# A nanobody against an MbcA/ParS/Xre antitoxin

The target was an MbcA/ParS/Xre antitoxin family protein from Burkholderiaceae.

Target sequence: MSKTRGVPLTAGQRKFVAALTQQVERMVIESGDPNGFDAAAWARRWINKPNPALGNRCPYEFFDDADGRARIVQLLAMAQSGAFA

Starting nanobody, numbered sequentially along the chain: QVQLQESGGGLVQPGSSLRLSCAASGFTFSEYSMHWVRQAPGKGPEWVSIIIPLIDLTNYATSVKGRFSISRDNPSKTLYLQMNSLRPEDSAVYYCARQRRGFFSSRNPLPGIDYRGQGTQVTVSS

Predicted complex (target, then binder):
């Protein structure tokens, strides 16, 4: 499966994506049947797709600093809980 | 107040496709997780699918994975279920359902549903 963007992630950024993947796995478990859901594949696609909640920027564009990464974590938490600010 | 109106059901042959729609009103549609739930005669409700807002994360019951696709159109406040490769065991009344706000802590989403529509009948028979 070769669905990629050009810029490779650093080791630290790959670790962050692994953490996001685990959060998505928890969301899927809490939302229904987790069988057959590939959270890693979903996360790879998602980080490369422009998102209106991020001003149509891709999530990977936020990975370079702690504030950007916190914004991504907050977005997932808001989606999971339905608590929108 | 909150209204959910399903449509698009019908009588079809096995292997057919159908697309269900759910028109929503009376709430900020774009901010809620939405579900499809189905109920066959004499059986309890069965969760089918969820779509989670902001990130458009979707998931499905094992029995329908790979055949059904949930989607939403926030400007028109409409939820969809594309059903492909339909089987007789998919026959049921299909309900559009809204997830209440707050953290849900169960693998069974049914207790977290606060509103559903009147349903649309899907019958798959040979």
């Amino acid at each position: 499966m070769s669905k990629t963007r050009g810029v490779p992630l650093t080791a630290g950024q790959r670790k962050f994506v692994a953490a996001l993947t685990q959060q998505v796995e928890r969301m899927v478990i809490e939302s229904g049947d987790p069988n057959g859901f590939d959270a890693a594949a979903w996360a790879r696609r998602w980080i490369n797709k422009p998102n209106p909640a991020l001003g149509n920027r891709c999530p990977y564009e936020f990975f370079d600093d702690a504030d950007g990464r916190a914004r991504i974590v907050q977005l997932l938490a808001m989606a999971q809980s339905g608590a929108f600010a | 107040q909150v209204q959910l109106q399903e449509s698009g059901g019908g009588l079809v042959q096995p292997g057919s496709s159908l697309r269900l729609s759910c028109a929503a009103s009376g709430f900020t549609f774009s901010e809620y997780s939405m579900h499809w739930v189905r109920q066959a005669p004499g059986k309890g409700p069965e969760w089918v699918s969820i779509i989670i807002p902001l990130i458009d994360l979707t998931n499905y019951a094992t029995s329908v994975k790979g055949r059904f696709s949930i989607s939403r159109d926030n400007p028109s406040k409409t939820l969809y279920l594309q059903m492909n490769s339909l089987r007789p065991e998919d026959s049921a009344v299909y309900y559009c359902a809204r997830q209440r706000r707050g953290f849900f802590s169960s693998r069974n989403p049914l207790p977290g549903i606060d509103y559903r529509g009147q349903g649309t009948q899907v019958t798959v028979s040979s």

All structures and binding effects described here, however plausible, were computed rather than measured.

## Leu57Phe

Leu57Phe, in the nanobody's CDR2 loop, was predicted to be neutral, so the starting design remained the incumbent. Phenylalanine kept leucine's contacts with target Val28, Phe37 and Trp42 and also reached Met27. Nearby losses may have offset this gain: binder Pro53 left target Phe84, and binder Leu54 left target Met78.

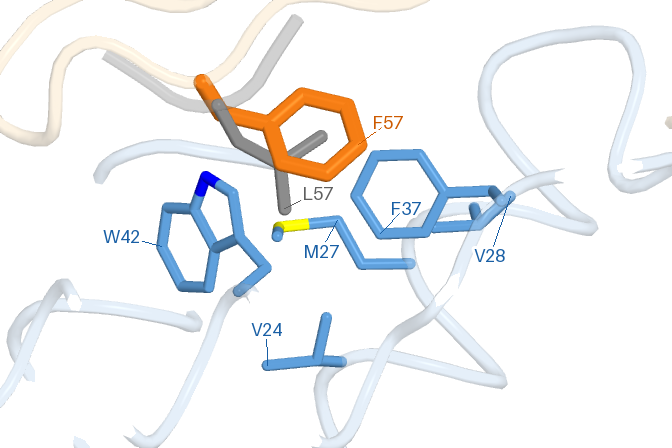
Leu57Phe, with the old side chain gray, the new one orange, and target residues including Met27, Val28, Phe37 and Trp42 blue. Dashes in these pictures mark polar contacts in a single prediction; some don't hold up in repeat predictions, and the text doesn't count them.

## Ile55Leu + Ser106Pro + Arg107Lys

Predicted affinity was far lower for Ile55Leu + Ser106Pro + Arg107Lys. Ile55 in CDR2 had nestled among the target's hydrophobic Met27, Trp42, Trp46, Leu75, Leu76 and Ala79. In CDR3, Arg107 had rested on target Ile29, which Ser106 only grazed. The mutant could not be placed reliably; altered branching or a stiffened loop might have been responsible.

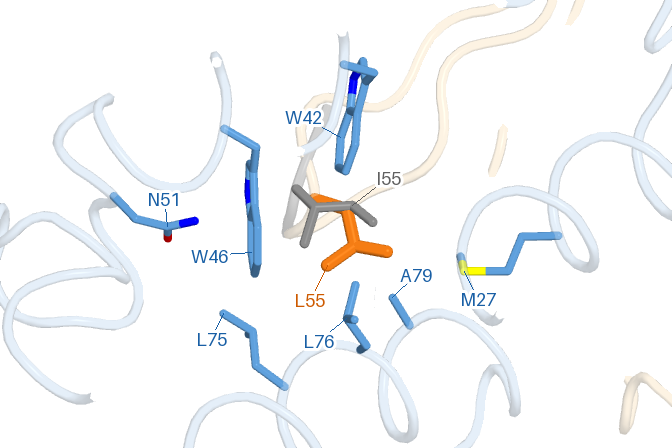
Ile55Leu among target Met27, Trp42, Trp46 and Leu76.

## Pro53Val + Ile55Met

The CDR2 pair Pro53Val + Ile55Met was predicted to be strongly deleterious. Pro53 had touched target Phe84, and Ile55 had occupied the hydrophobic patch. No dependable complex emerged. Flexible methionine may have fitted less well than compact isoleucine, although its effect was not isolated.

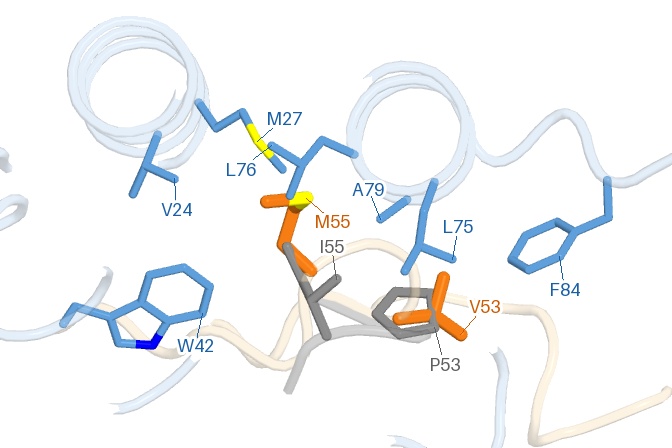
Pro53Val + Ile55Met superimposed on the incumbent's pose, with target Met27, Trp42 and Phe84.

## Phe104Leu

Phe104Leu in CDR3 left predicted affinity essentially unchanged and was not retained. Both side chains lay against target Glu30, suggesting that this contact did not require an aromatic ring.

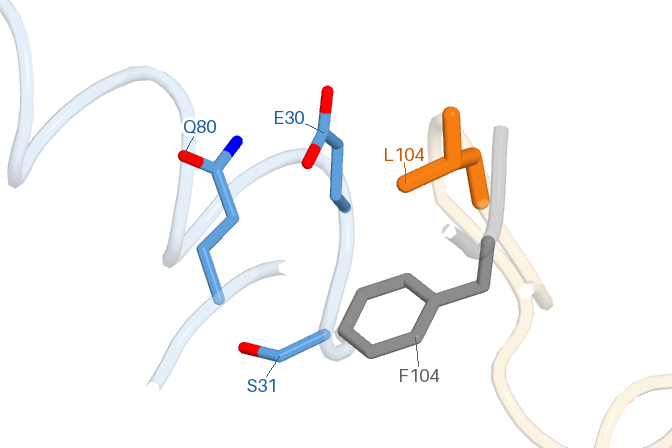
Phe104Leu beside target Glu30, Ser31 and Gln80.

## Arg107Gly

Arg107Gly was predicted to be neutral, and the incumbent stood. Arginine's packing against target Ile29 gave way to a hydrogen bond between the two residues' backbones, which perhaps compensated for the missing side chain.

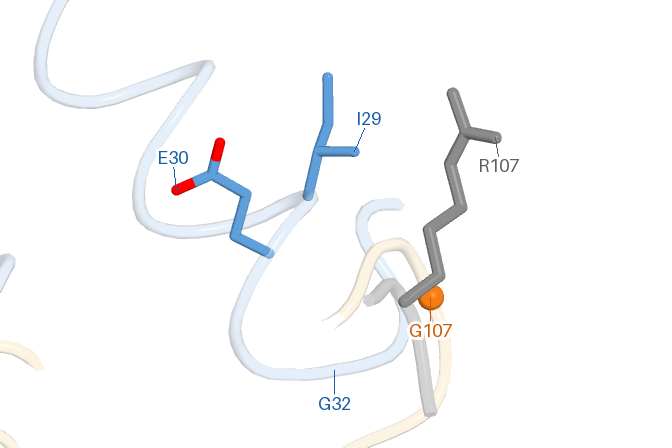
Arg107Gly near target Ile29, Glu30 and Gly32.

## Leu54Gly + Arg101Pro

Leu54Gly + Arg101Pro was predicted to impair binding severely. Leu54 in CDR2 had covered target Leu75, Met78, Ala79 and Phe84, its backbone hydrogen-bonded to Asn51. Arg101 in CDR3 had bonded to the backbone of target Gly82. Removing a hydrophobic side chain and a hydrogen-bond donor together could explain why no convincing binding mode remained.

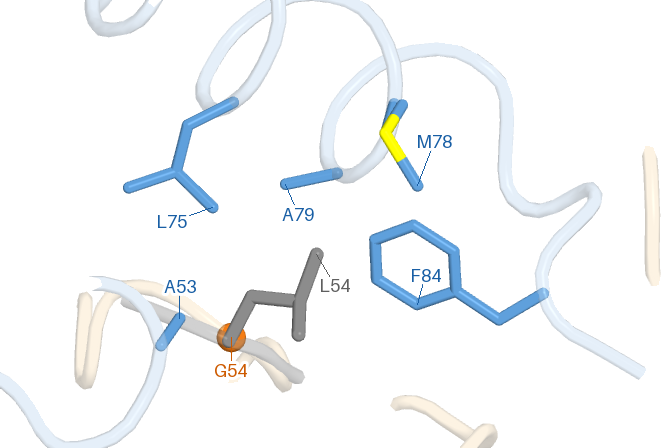
Leu54Gly facing target Leu75, Met78, Ala79 and Phe84.

## Leu54Ile + Ile55Leu + Phe104Lys

With Leu54Ile + Ile55Leu + Phe104Lys, predicted affinity fell sharply, and the nanobody's placement became uncertain. The CDR2 mutations preserved hydrophobicity but moved the branch points facing target Leu75 and Ala79, hinting that shape mattered. A contribution from lysine, replacing the ring beside target Glu30, could not be excluded.

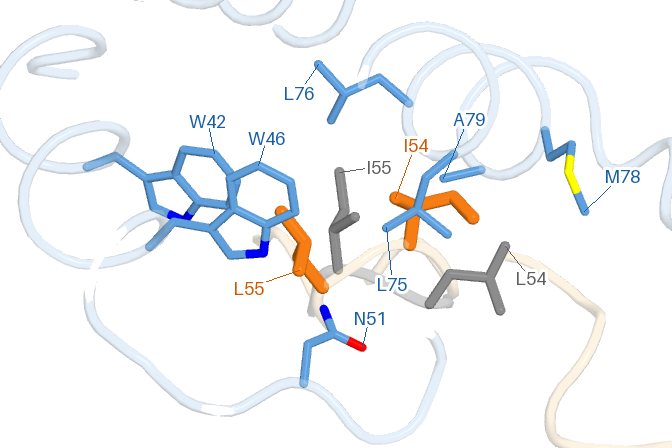
Leu54Ile + Ile55Leu overlaid on the incumbent's pose, with target Trp42, Trp46, Leu75 and Ala79.

## Glu31Trp + Leu57Val

Glu31Trp + Leu57Val was predicted to be highly deleterious. Glu31 in CDR1 had contacted target Phe84, while Leu57 had reached target Val28, Phe37 and Trp42. Tryptophan may have been too bulky or valine too short; there was no trustworthy structure to distinguish these possibilities.

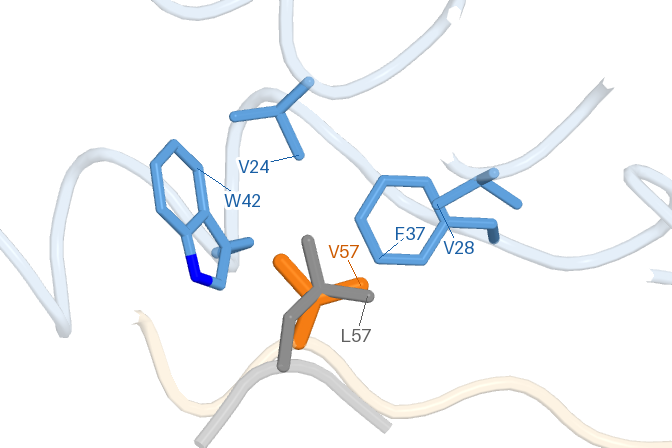
Leu57Val with target Val24, Val28, Phe37 and Trp42.

## Ile55Leu + Gly102His

A large loss of predicted affinity followed Ile55Leu + Gly102His, leaving no well-defined complex. Besides reshaping position 55 in the hydrophobic patch, this mutant replaced a CDR3 glycine that had shared a backbone hydrogen bond with target Ser81. A side chain there might have obstructed that close approach.

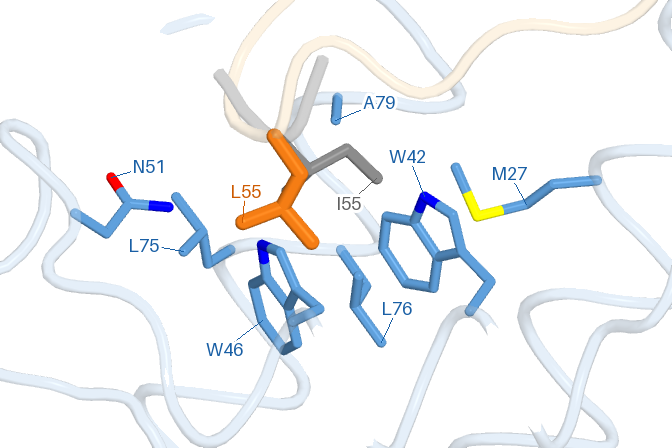
Ile55Leu laid onto the incumbent's pose, amid target Met27, Trp42, Trp46 and Ala79.

## Glu31Leu + Ser105Ile + Ile113Ser

Glu31Leu + Ser105Ile + Ile113Ser was predicted to improve binding and became the incumbent. In CDR3, where Ser105 had made no lasting contact, isoleucine packed against target Ser31 and Gln80 and formed a backbone hydrogen bond with the latter. Binder Leu31 offered target Phe84 a nonpolar partner, while position 113 stayed off the interface.

Elsewhere, binder Tyr32 reached Phe84 and the CDR2 backbone bonded to target Trp42 and Trp46, although binder Trp47, Ile50 and Ile52 lost some packing. Ile105 was a plausible contributor, but no mutant isolated it.

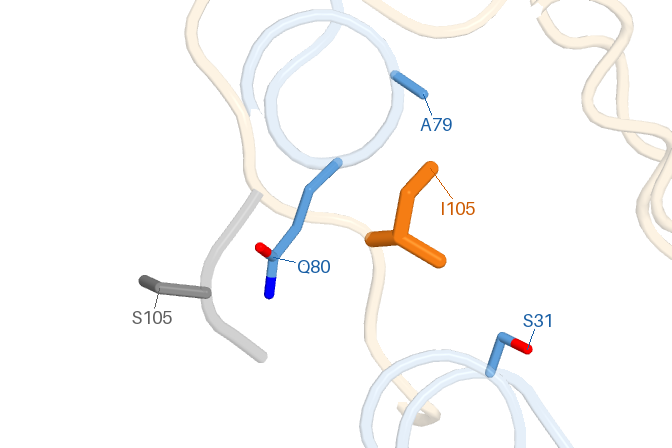
Ser105Ile near target Ser31, Ala79 and Gln80, with the old binder laid onto the new pose.

## Ile55Tyr

Ile55Tyr alone was predicted to impair binding greatly. The incumbent's isoleucine lay against target Val24, Met27, Leu76 and Ala79, whereas the mutant had no reliable orientation. Tyrosine's large, hydroxyl-bearing ring probably suited this nonpolar space poorly.

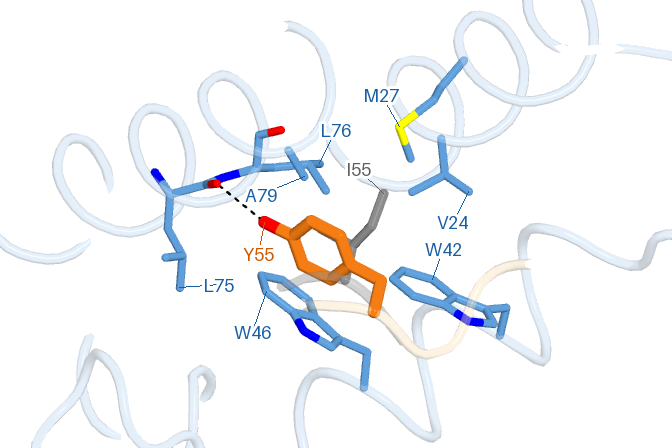
Ile55Tyr among target Val24, Met27, Trp42, Leu76 and Ala79.

## Pro53Gly

Predicted affinity was higher with Pro53Gly, which was carried forward. Proline no longer made a stable target contact, and glycine merely brushed target Ala79. However, binder Ile52 regained target Met27, and binder Ile55 and Leu57 settled against target Trp42, while CDR2 backbone hydrogen bonds to target Trp42, Arg45 and Trp46 disappeared. Glycine's flexibility may have let its hydrophobic neighbors seat better.

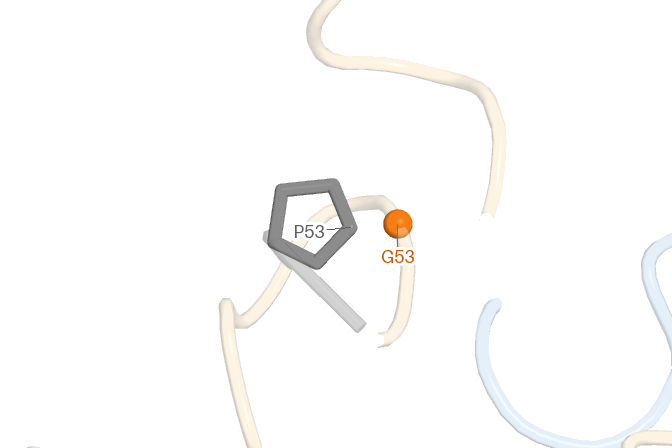
Pro53Gly, with no target residue close enough to be drawn.

## Ser33Ala + Gln99Gly

Ser33Ala + Gln99Gly, in CDR1 and CDR3 respectively, was predicted to be strongly deleterious. Neither position consistently touched the target before or after, so direct contacts did not explain the result. The nanobody shifted, gaining some contacts but separating its Tyr32 from target Phe84 and its Ile52 from target Met27. The original residues may have supported the loops.

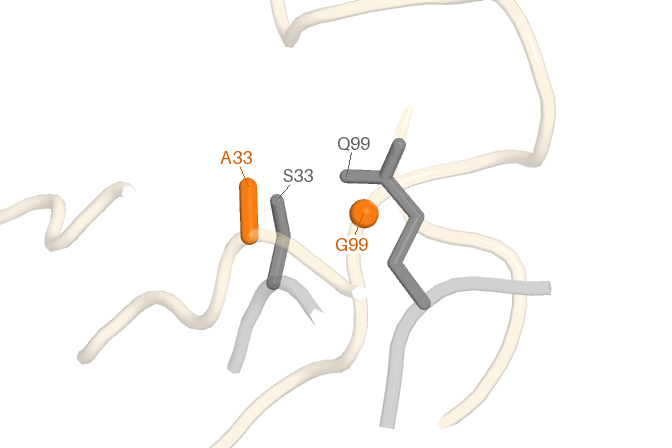
Ser33Ala + Gln99Gly, with no target residue near enough to appear.

## Ser33Ala + Ile52Val + Pro109Arg

Ser33Ala + Ile52Val + Pro109Arg gave much lower predicted affinity and no credible complex. Of these binder residues, only Ile52 had steadily engaged the target, at Met27 and Ala79. Shortening it might have loosened that packing, but Ser33Ala or the new CDR3 charge could also have contributed.

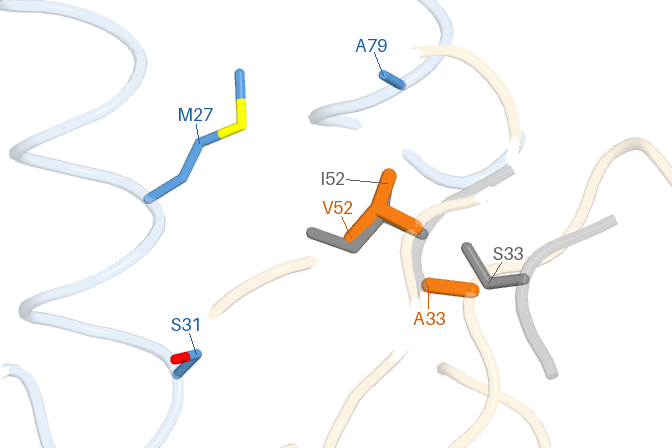
Ser33Ala + Ile52Val with target Met27, Ser31 and Ala79.

## Arg101His + Phe104His

The CDR3 pair Arg101His + Phe104His was predicted to be beneficial, and both mutations were kept. His101 preserved arginine's packing against target Phe84 and its hydrogen bond to that residue's backbone. Phe104 had leaned on target Gln80 and Ser81; His104 packed against Glu30 and Gln80, hydrogen-bonded to Glu30 and paired backbones with Ser81. A polar ring plausibly suited the acidic Glu30, although neither histidine was introduced alone.

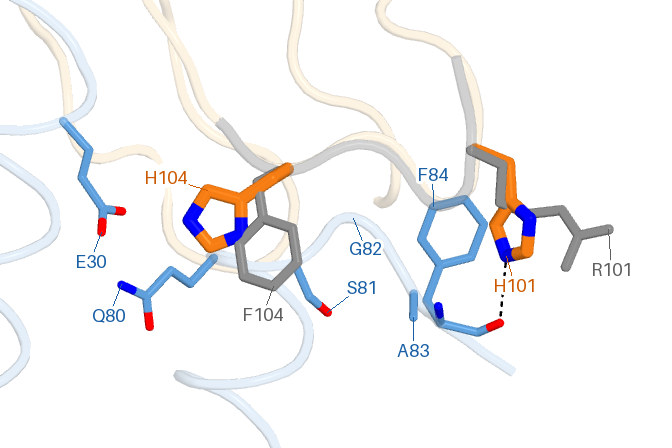
Arg101His + Phe104His beside target Glu30, Gln80, Ser81 and Phe84.

## Ile52Val + His101Arg + Arg107Val

Predicted affinity dropped steeply for Ile52Val + His101Arg + Arg107Val. Val52 kept target Ala79 but lost Met27, and Arg101 still bonded to target Phe84 without packing against it. Val107 exchanged arginine's hydrogen bonds to the backbone of target Ile29 and Gly32 for a backbone bond with Glu30 and contact with Ser31. Framework contacts with target Ser31 and Asp33 also lapsed, so the penalty may have been cumulative.

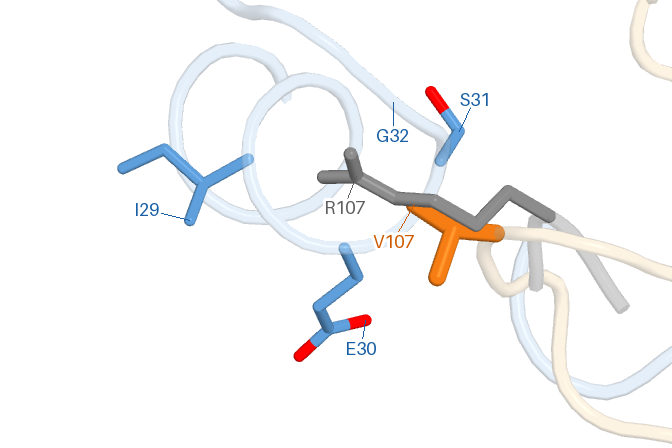
Arg107Val alongside target Ile29, Glu30, Ser31 and Gly32.

## The resulting design

The best design carried Glu31Leu + Pro53Gly + Arg101His + Phe104His + Ser105Ile + Ile113Ser. Its interface was modelled with confidence, and its predicted affinity was far higher than that of the starting nanobody.

Final sequence: QVQLQESGGGLVQPGSSLRLSCAASGFTFSLYSMHWVRQAPGKGPEWVSIIIGLIDLTNYATSVKGRFSISRDNPSKTLYLQMNSLRPEDSAVYYCARQRHGFHISRNPLPGSDYRGQGTQVTVSS

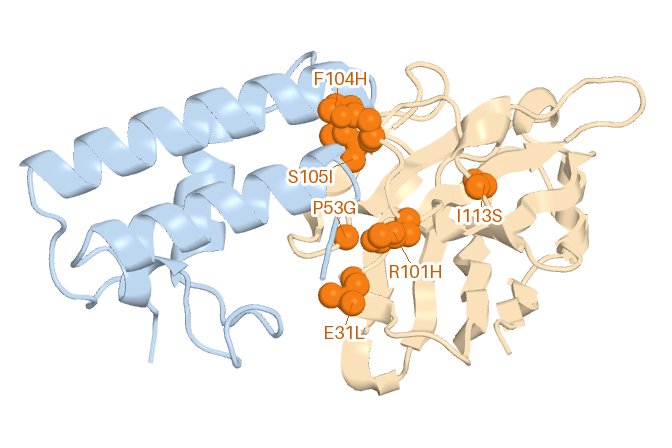
The whole final complex, with the target pale blue, the binder pale orange and side chains differing from the start as orange spheres.

## What this target wants from a binder

The predictions favored a hydrophobic CDR2, with Ile52, Leu54, Ile55 and Leu57 covering the target surface around Met27, Val28, Trp42, Trp46, Leu75 and Ala79. Glycine was preferred to proline at binder position 53, and position 57 tolerated phenylalanine.

Around this core, the favored combination placed binder Leu31, Tyr32 and His101 against target Phe84, a hydrogen-bonding ring at 104 beside target Glu30, and an aliphatic side chain at 105 against target Met27 and Gln80. The CDR3 backbone paired with target Gln80 through Gly82. Binder Asn59, Tyr60, Thr62 and Lys65 supplied hydrogen bonds around target Asp33, with lysine adding a salt bridge.

The predictions argued most clearly against replacing Ile55: tyrosine was deleterious alone, as was every combination containing leucine or methionine there. Shortening binder residues 52, 54 or 57, enlarging Gly102, and trimming Ser33 or Gln99 also appeared unfavorable, though only combined mutations supported those cautions.